Researcher: The target is 2-amino-4-hydroxy-6-hydroxymethyldihydropteridine diphosphokinase from Chloroflexota.

Target sequence: MAESVVTYLGLGGNLADRLAALTEALALLDSTPGMRILSCSSVYETEPWGVVDQPAFLNLAAGFETTLSPSELLAVCKQVESQVGRTESYRWGPRLIDVDILLYGDAVVSSTQPDLQIPHARLAERAFALVPLAEIAPDAVVPRLGKQVLQMLSKVDGNEGIVRWGDAPFST

Starting minibinder: LRFFTEEDLEIAERSMARLKEIAEEFGDRVPEDLREFVEELKDSPDRTLRAFGYFGLLQLVRDEIKRER

Folding the sequences together gives this model.
Amino acid sequence: MAESVVTYLGLGGNLADRLAALTEALALLDSTPGMRILSCSSVYETEPWGVVDQPAFLNLAAGFETTLSPSELLAVCKQVESQVGRTESYRWGPRLIDVDILLYGDAVVSSTQPDLQIPHARLAERAFALVPLAEIAPDAVVPRLGKQVLQMLSKVDGNEGIVRWGDAPFST
Amino acid sequence: LRFFTEEDLEIAERSMARLKEIAEEFGDRVPEDLREFVEELKDSPDRTLRAFGYFGLLQLVRDEIKRER
Repeated sequence: MAESVVTYLGLGGNLADRLAALTEALALLDSTPGMRILSCSSVYETEPWGVVDQPAFLNLAAGFETTLSPSELLAVCKQVESQVGRTESYRWGPRLIDVDILLYGDAVVSSTQPDLQIPHARLAERAFALVPLAEIAPDAVVPRLGKQVLQMLSKVDGNEGIVRWGDAPFST
Repeated sequence: LRFFTEEDLEIAERSMARLKEIAEEFGDRVPEDLREFVEELKDSPDRTLRAFGYFGLLQLVRDEIKRER
């Protein structure tokens, strides 16, 4: 009998129909063998990161039950990123969605082949990930830091640029 | 999925020069074939093609910044 783990993913996109992209990504993840959605946060609009002009992001967090290993989960995340809004005519076309692994049970993973850090290396610094994650998993303990998500949210900069935009786009 | 929004297209048109300045700081980490992609599309009369060039380069820049932590 395969053991399952609860993983939390962060999803974000700032191009085209952002809500449709998030919704398609969640459906692809939920339909993947070994993946089942457990929870989905509200959708938040966040100011873009970086020094160049770009559209605002929509961000959410979602919890999944998974039997996939961390490396298998990463491969699924990359497949979903490549499938949503596929632009087959253009080699370097932008992706419409980012799918990040935030937490994978109580695991600590540090790998370079594949490049994988769990908990996410920047989780403590990313209000756009912590705000939606705290909605669905406020009491989750981040393994290496030993802090709950809600505690990390209280310390993070940038919360002011994050506004609840709409309801969770996926029913659980 | 749909074409870029009007806002997406306008951002790409007004911001390409600034993005190229930032991308120069990454040097050889910007693949040569990405540079060629951007140069092929930047002068296209088609706004959608110009936006593909812009957001393709932007995506690489964001990914490189994420990799550096």

Modeller: All structures and outcomes here are computed predictions, not laboratory measurements.

Researcher: What does Phe55Tyr, in the binder's third helix, do?

Modeller: It ranks better than the start and becomes the baseline. Either ring rests against the target's Leu15, Pro55 and Pro94. Elsewhere, binder Phe3, Asp8 and Leu60 gain contacts with target Gly85, Leu15 and Trp92, respectively, so the added hydroxyl may subtly change how the binder sits.

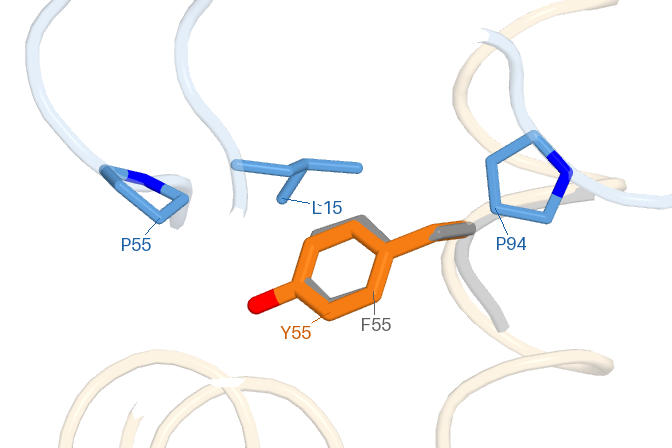
Phe55Tyr, with the old side chain in gray, the new one in orange, and target Leu15, Pro55 and Pro94 in blue. Here and below, any dashes link polar atoms that lie close in one sampled model; the text follows the consensus of the predictions, so the two can differ.

Researcher: What about Leu58Asp with Glu68Val, in the same helix?

Modeller: That variant ranks far worse. In the baseline, Leu58 lies against target Val52 and Gln54, and the backbone of Glu68 hydrogen-bonds to target Arg122. The variant cannot be placed reliably, so its contacts are unknown. Burying a charge in place of leucine is a plausible cost, but neither mutation is tested alone.

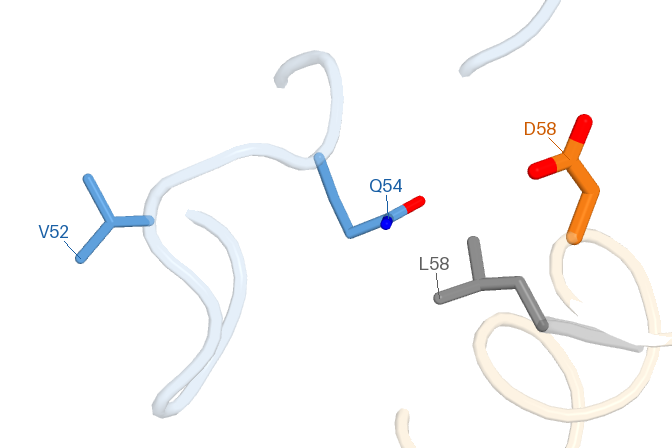
Leu58Asp beside target Val52 and Gln54.

Researcher: And Leu60Tyr with Val61Ile, also in the third helix?

Modeller: The pair is predicted to stabilize the complex, and both are kept. Position 60 still meets target Trp92, and position 61 target Trp49, while binder Arg62 leaves target Phe57. The larger side chains may cover the tryptophans more fully, though the contacts don't establish that.

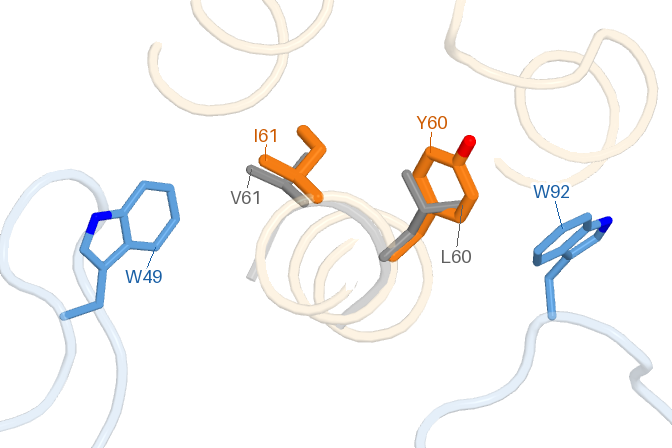
Leu60Tyr and Val61Ile with target Trp49 and Trp92.

Researcher: How do Phe37Tyr in the second helix and Gln59Glu in the third fare?

Modeller: They rank worse, so the baseline stays. Phe37 touches target Tyr90 and Trp92, whereas tyrosine keeps only Trp92. Glu59 retains glutamine's contact with target Pro94 and its hydrogen bond to the backbone of target Arg95, but a salt bridge replaces its other contacts with that arginine. The charge pair may not repay the lost packing.

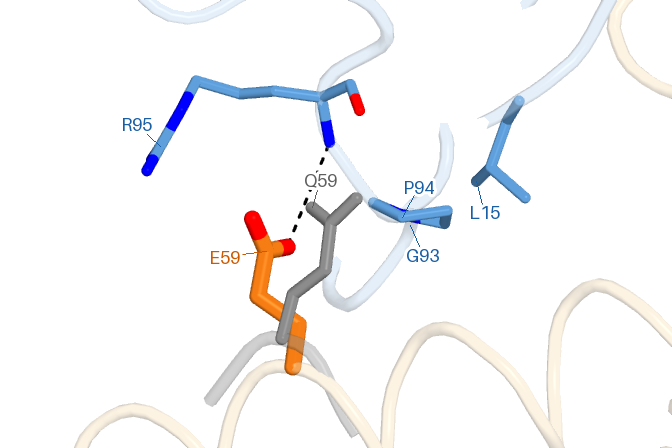
Gln59Glu among target Leu15, Gly93, Pro94 and Arg95.

Researcher: Suppose Thr5Lys, in the opening loop, joins Phe52Leu and Tyr54Lys in the third helix.

Modeller: This is predicted to destabilize the complex and is dropped. Where threonine rests on target Ala16, Lys5 hydrogen-bonds to its backbone but brings a positive charge near target Arg18. Position 52 switches from target Pro94 to Tyr90. Lys54 keeps the bond to target Asp53's backbone but loses tyrosine's contact with target Val52. Repulsion and the missing rings could both contribute.

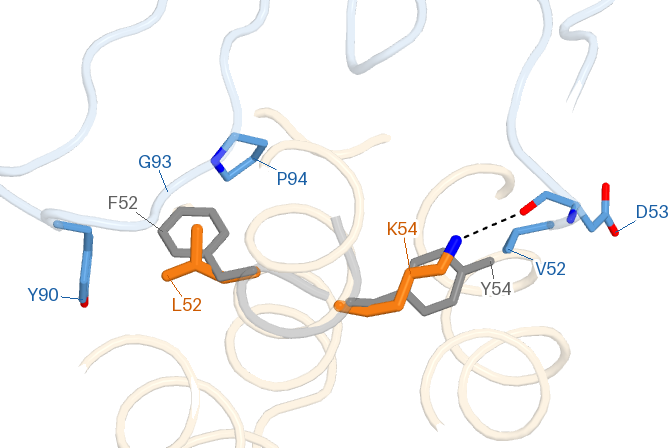
Phe52Leu and Tyr54Lys with target Val52, Asp53, Tyr90, Gly93 and Pro94.

Researcher: What happens with Arg2Ile and Phe3Lys in the opening loop, plus Phe37Gln?

Modeller: The variant ranks better, and all three enter the baseline. Arg2 has no stable partner, but isoleucine reaches target Pro94 and Leu96. Lys3 gives up phenylalanine's contacts with target Gly85, Thr87 and Leu96, and only grazes Ala16. Gln37 stays against target Tyr90 and Trp92 and adds a hydrogen bond to the Trp92 backbone, which a phenyl ring cannot offer.

Binder Leu41 and Phe52 also gain packing along that target loop, while Gln59 and Arg62 lose hydrogen bonds to the side chains of target Arg95 and Gln54. A closer fit around the loop may explain the gain, but no single mutation can take the credit.

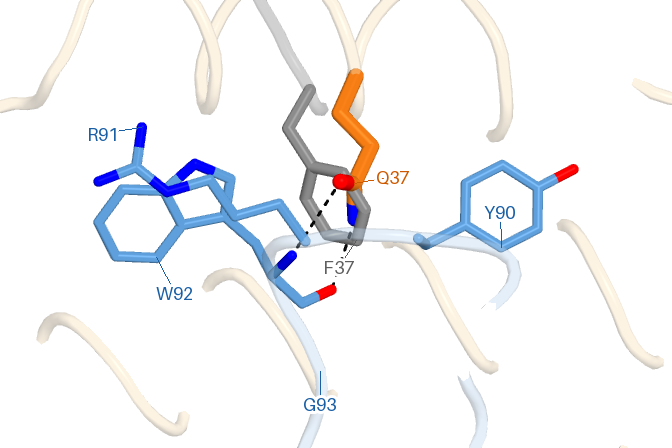
Phe37Gln beside target Tyr90, Arg91, Trp92 and Gly93.

Researcher: Back in the third helix, what of Tyr55Ile with Lys66Arg?

Modeller: They rank worse and are not kept. Isoleucine holds on to target Leu15 and Pro94 but misses Pro55, suggesting that a ring spans this patch better. Position 66 merely exchanges one like-charged neighbour, target Arg95, for another, Arg126. Despite some gains elsewhere, binder Leu19 and Ile22 both lose target Val52.

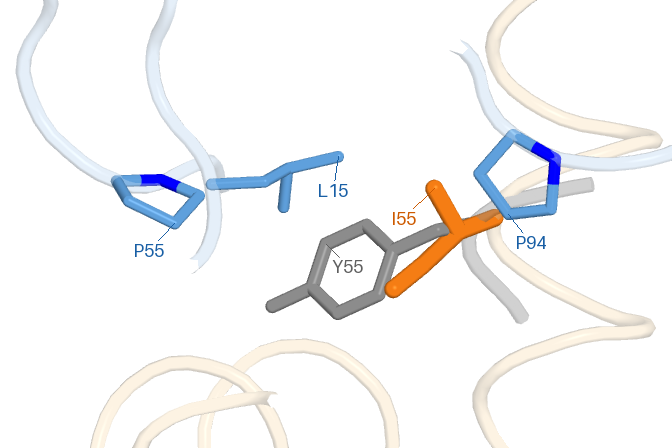
Tyr55Ile with target Leu15, Pro55 and Pro94.

Researcher: Take Phe4Trp in the opening loop, Asp8Leu in the first helix and Asp63Tyr in the third.

Modeller: Together they are predicted to destabilize the complex greatly, so the baseline holds. Phe4 brushes target Leu15 and Ala16, while tryptophan finds no lasting contact. Leu8 touches target Leu15 and Pro55 but cannot make aspartate's hydrogen bond to the Ala16 backbone. Tyr63 swaps a salt bridge with target Arg95 for packing there and a hydrogen bond to target Asp98. Losing the aspartates' polar contacts may be the main cost.

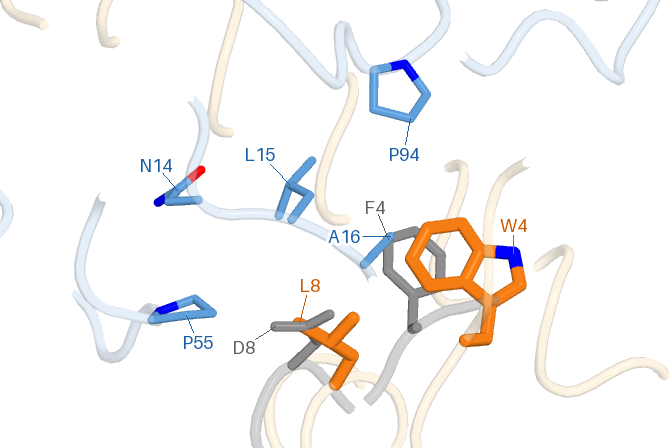
Asp8Leu and Phe4Trp with target Asn14, Leu15, Ala16, Pro55 and Pro94.

Researcher: And Asp8Glu by itself?

Modeller: It ranks worse, so aspartate stays. Glutamate preserves the charge, the contact with target Leu15 and the bond to target Ala16's backbone, and also reaches target Pro55. However, binder Thr5 comes off Ala16. Perhaps the longer side chain makes the same bond only by displacing the binder's neighbouring loop.

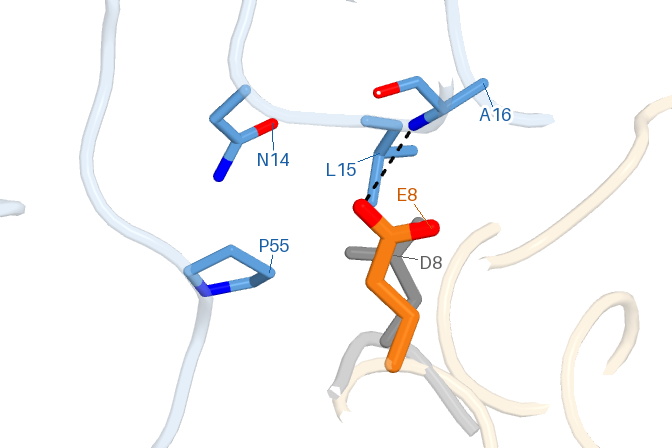
Asp8Glu beside target Asn14, Leu15, Ala16 and Pro55.

Researcher: What does Leu19Glu, in the first helix, do alongside Gln59Arg?

Modeller: The combination ranks far worse and is set aside. Leu19 leans on target Val52, a nonpolar partner ill suited to glutamate, which makes no consistent contact. Arg59 keeps target Pro94 and the bond to Arg95's backbone, stops packing against Arg95, and adds hydrogen bonds to target Asn14 and Gln54. Binder Leu58 meanwhile loses Gln54. The lost packing seems to outweigh the new bonds.

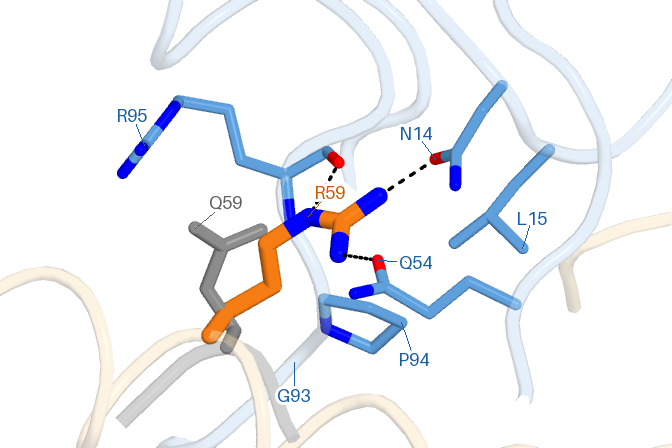
Gln59Arg among target Asn14, Leu15, Gln54, Gly93, Pro94 and Arg95.

Researcher: How does Arg62Lys, in the third helix, compare?

Modeller: It ranks about the same, and the baseline keeps arginine. Arg62 forms a salt bridge with target Asp98, whereas lysine lies against target Trp49 and hydrogen-bonds to Gln54. The two arrangements may be of similar worth.

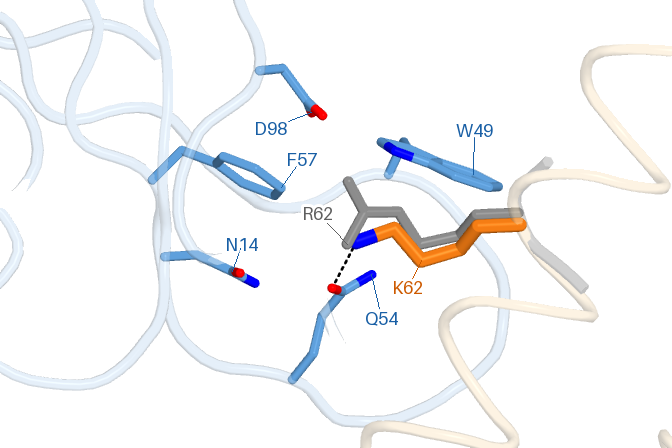
Arg62Lys with target Asn14, Trp49, Gln54, Phe57 and Asp98.

Researcher: Consider Leu34Tyr in the second helix, with Gln59Trp and Asp63Tyr.

Modeller: These are predicted to destabilize the complex, and none is carried forward. Position 34 touches target Trp92 either way. Trp59 still covers target Pro94 and Arg95 but lacks glutamine's bond to the Arg95 backbone. Tyr63 again trades the Arg95 salt bridge for a hydrogen bond to target Asp98. Binder Asp33 also loses its hydrogen bond to Trp92, and binder Arg62 its bridge to Asp98. New bonds form elsewhere, but bulky rings appear to be poor substitutes for this polar network.

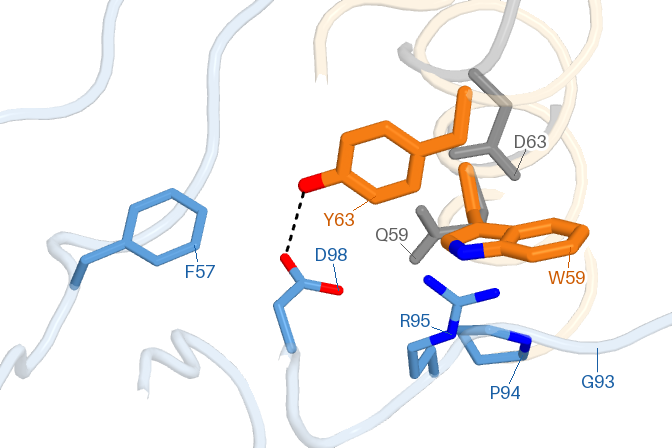
Gln59Trp and Asp63Tyr with target Phe57, Gly93, Pro94, Arg95 and Asp98.

Researcher: What about Phe52Trp with Arg69Asp, at the binder's C-terminus?

Modeller: The ranking is essentially unchanged, so neither is adopted. Asp69 turns a like-charge approach to target Arg122 into a salt bridge. Trp52 keeps target Tyr90, Gly93 and Pro94 but loses phenylalanine's contacts with Thr87 and Trp92. The effects may cancel, or both may be small.

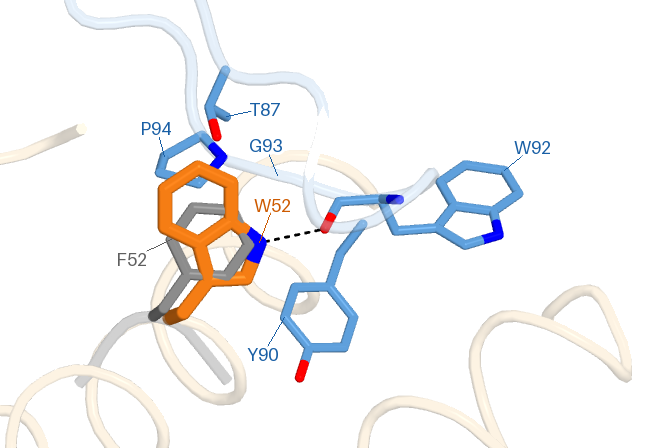
Phe52Trp against target Thr87, Tyr90, Trp92, Gly93 and Pro94.

Researcher: And Asp8Asn, Arg18Ile and Leu19Phe, all in the first helix?

Modeller: This variant ranks worse, leaving the baseline in place. Asn8 keeps aspartate's contacts with target Leu15 and Ala16, without the charge. Position 18 stays marginal, skimming target Val52 instead of Val51, and Phe19 loses leucine's hold on Val52. That loss or the missing charge could be responsible.

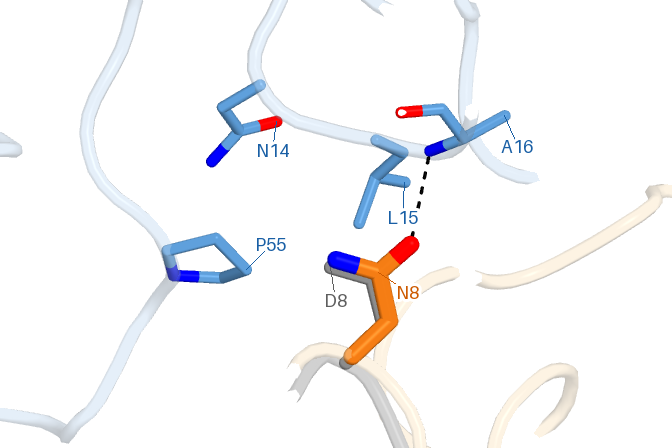
Asp8Asn beside target Asn14, Leu15, Ala16 and Pro55.

Researcher: What if Arg69Asp is paired with Arg14Asn, in the first helix?

Modeller: It ranks roughly level with the baseline, which stays. Binder Asn14 loses arginine's salt bridge to target Asp53 and finds no replacement. Asp69 removes the like charge near target Arg122 but hardly reaches that residue this time. The Asp53 bridge may be dispensable, or offset by other changes, including new hydrogen bonds from binder Gln59 and Arg62.

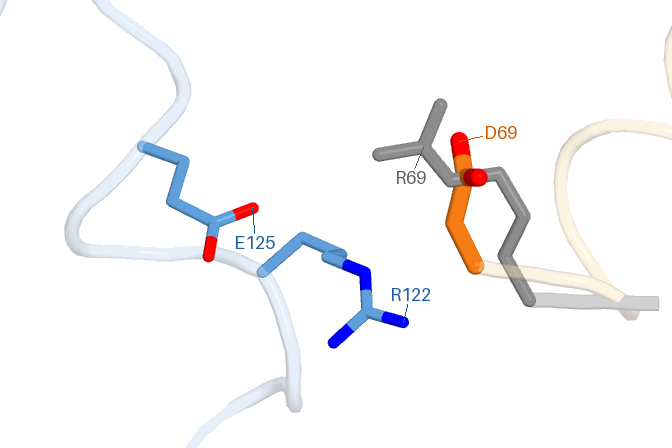
Arg69Asp with target Arg122 and Glu125.

Researcher: How do Lys3Ile and Asp8Met fare?

Modeller: They are predicted to destabilize the complex markedly and are dropped. Position 3 only grazes target Ala16 with either residue. Met8 spreads over target Leu15, Ala16 and Pro55, but the hydrogen bond to Ala16's backbone disappears, as does binder Thr5's contact there. As with leucine, extra nonpolar contact seems unable to replace aspartate.

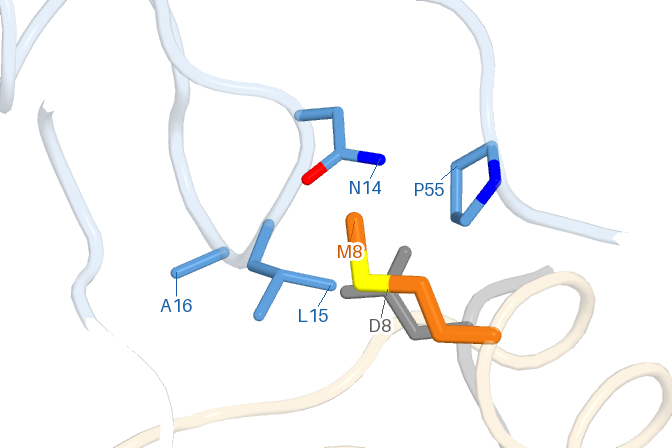
Asp8Met beside target Asn14, Leu15, Ala16 and Pro55.

Researcher: Which design ranks best overall?

Modeller: The one carrying Arg2Ile, Phe3Lys, Phe37Gln, Phe55Tyr, Leu60Tyr and Val61Ile. It ranks far better than the start, and its interface is predicted with confidence.

Its sequence: LIKFTEEDLEIAERSMARLKEIAEEFGDRVPEDLREQVEELKDSPDRTLRAFGYYGLLQYIRDEIKRER

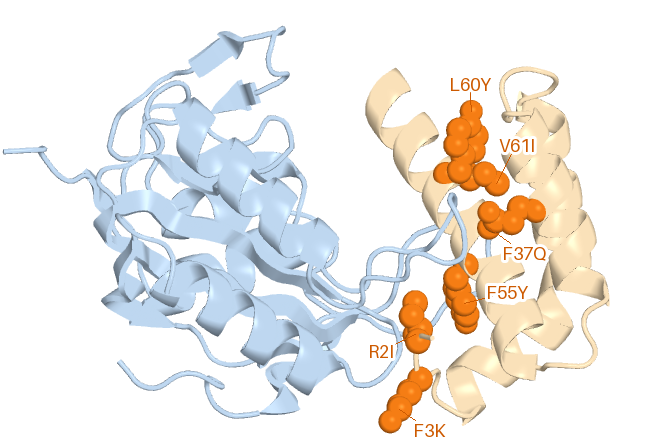
The whole final complex, with the target in pale blue, the binder in pale orange and the side chains that differ from the start as orange spheres.

Researcher: So what does this target want from a binder?

Modeller: The predictions favor close packing around the target loop from Tyr90 to Leu96, supplied by binder Ile2, Leu34, Gln37, Phe52 and Tyr60, with Gln37 also bonding to its backbone. They favor tyrosine at binder position 55, spanning target Leu15, Pro55 and Pro94, and leucines at 19 and 58 against target Val52. Among polar residues, they favor a short aspartate at 8 for target Ala16's backbone, and glutamine at 59 with aspartate at 63 for target Arg95. Of these preferences, only those at 8 and 55 are backed by single mutations.

Binder position 62 tolerates lysine, and 14 and 69 appear permissive. The predictions disfavor variants that put acids at 19 or 58, longer or nonpolar side chains at 8, or bulky rings at 59 and 63, or that remove the rings at 52, 54 and 55, even when new contacts form.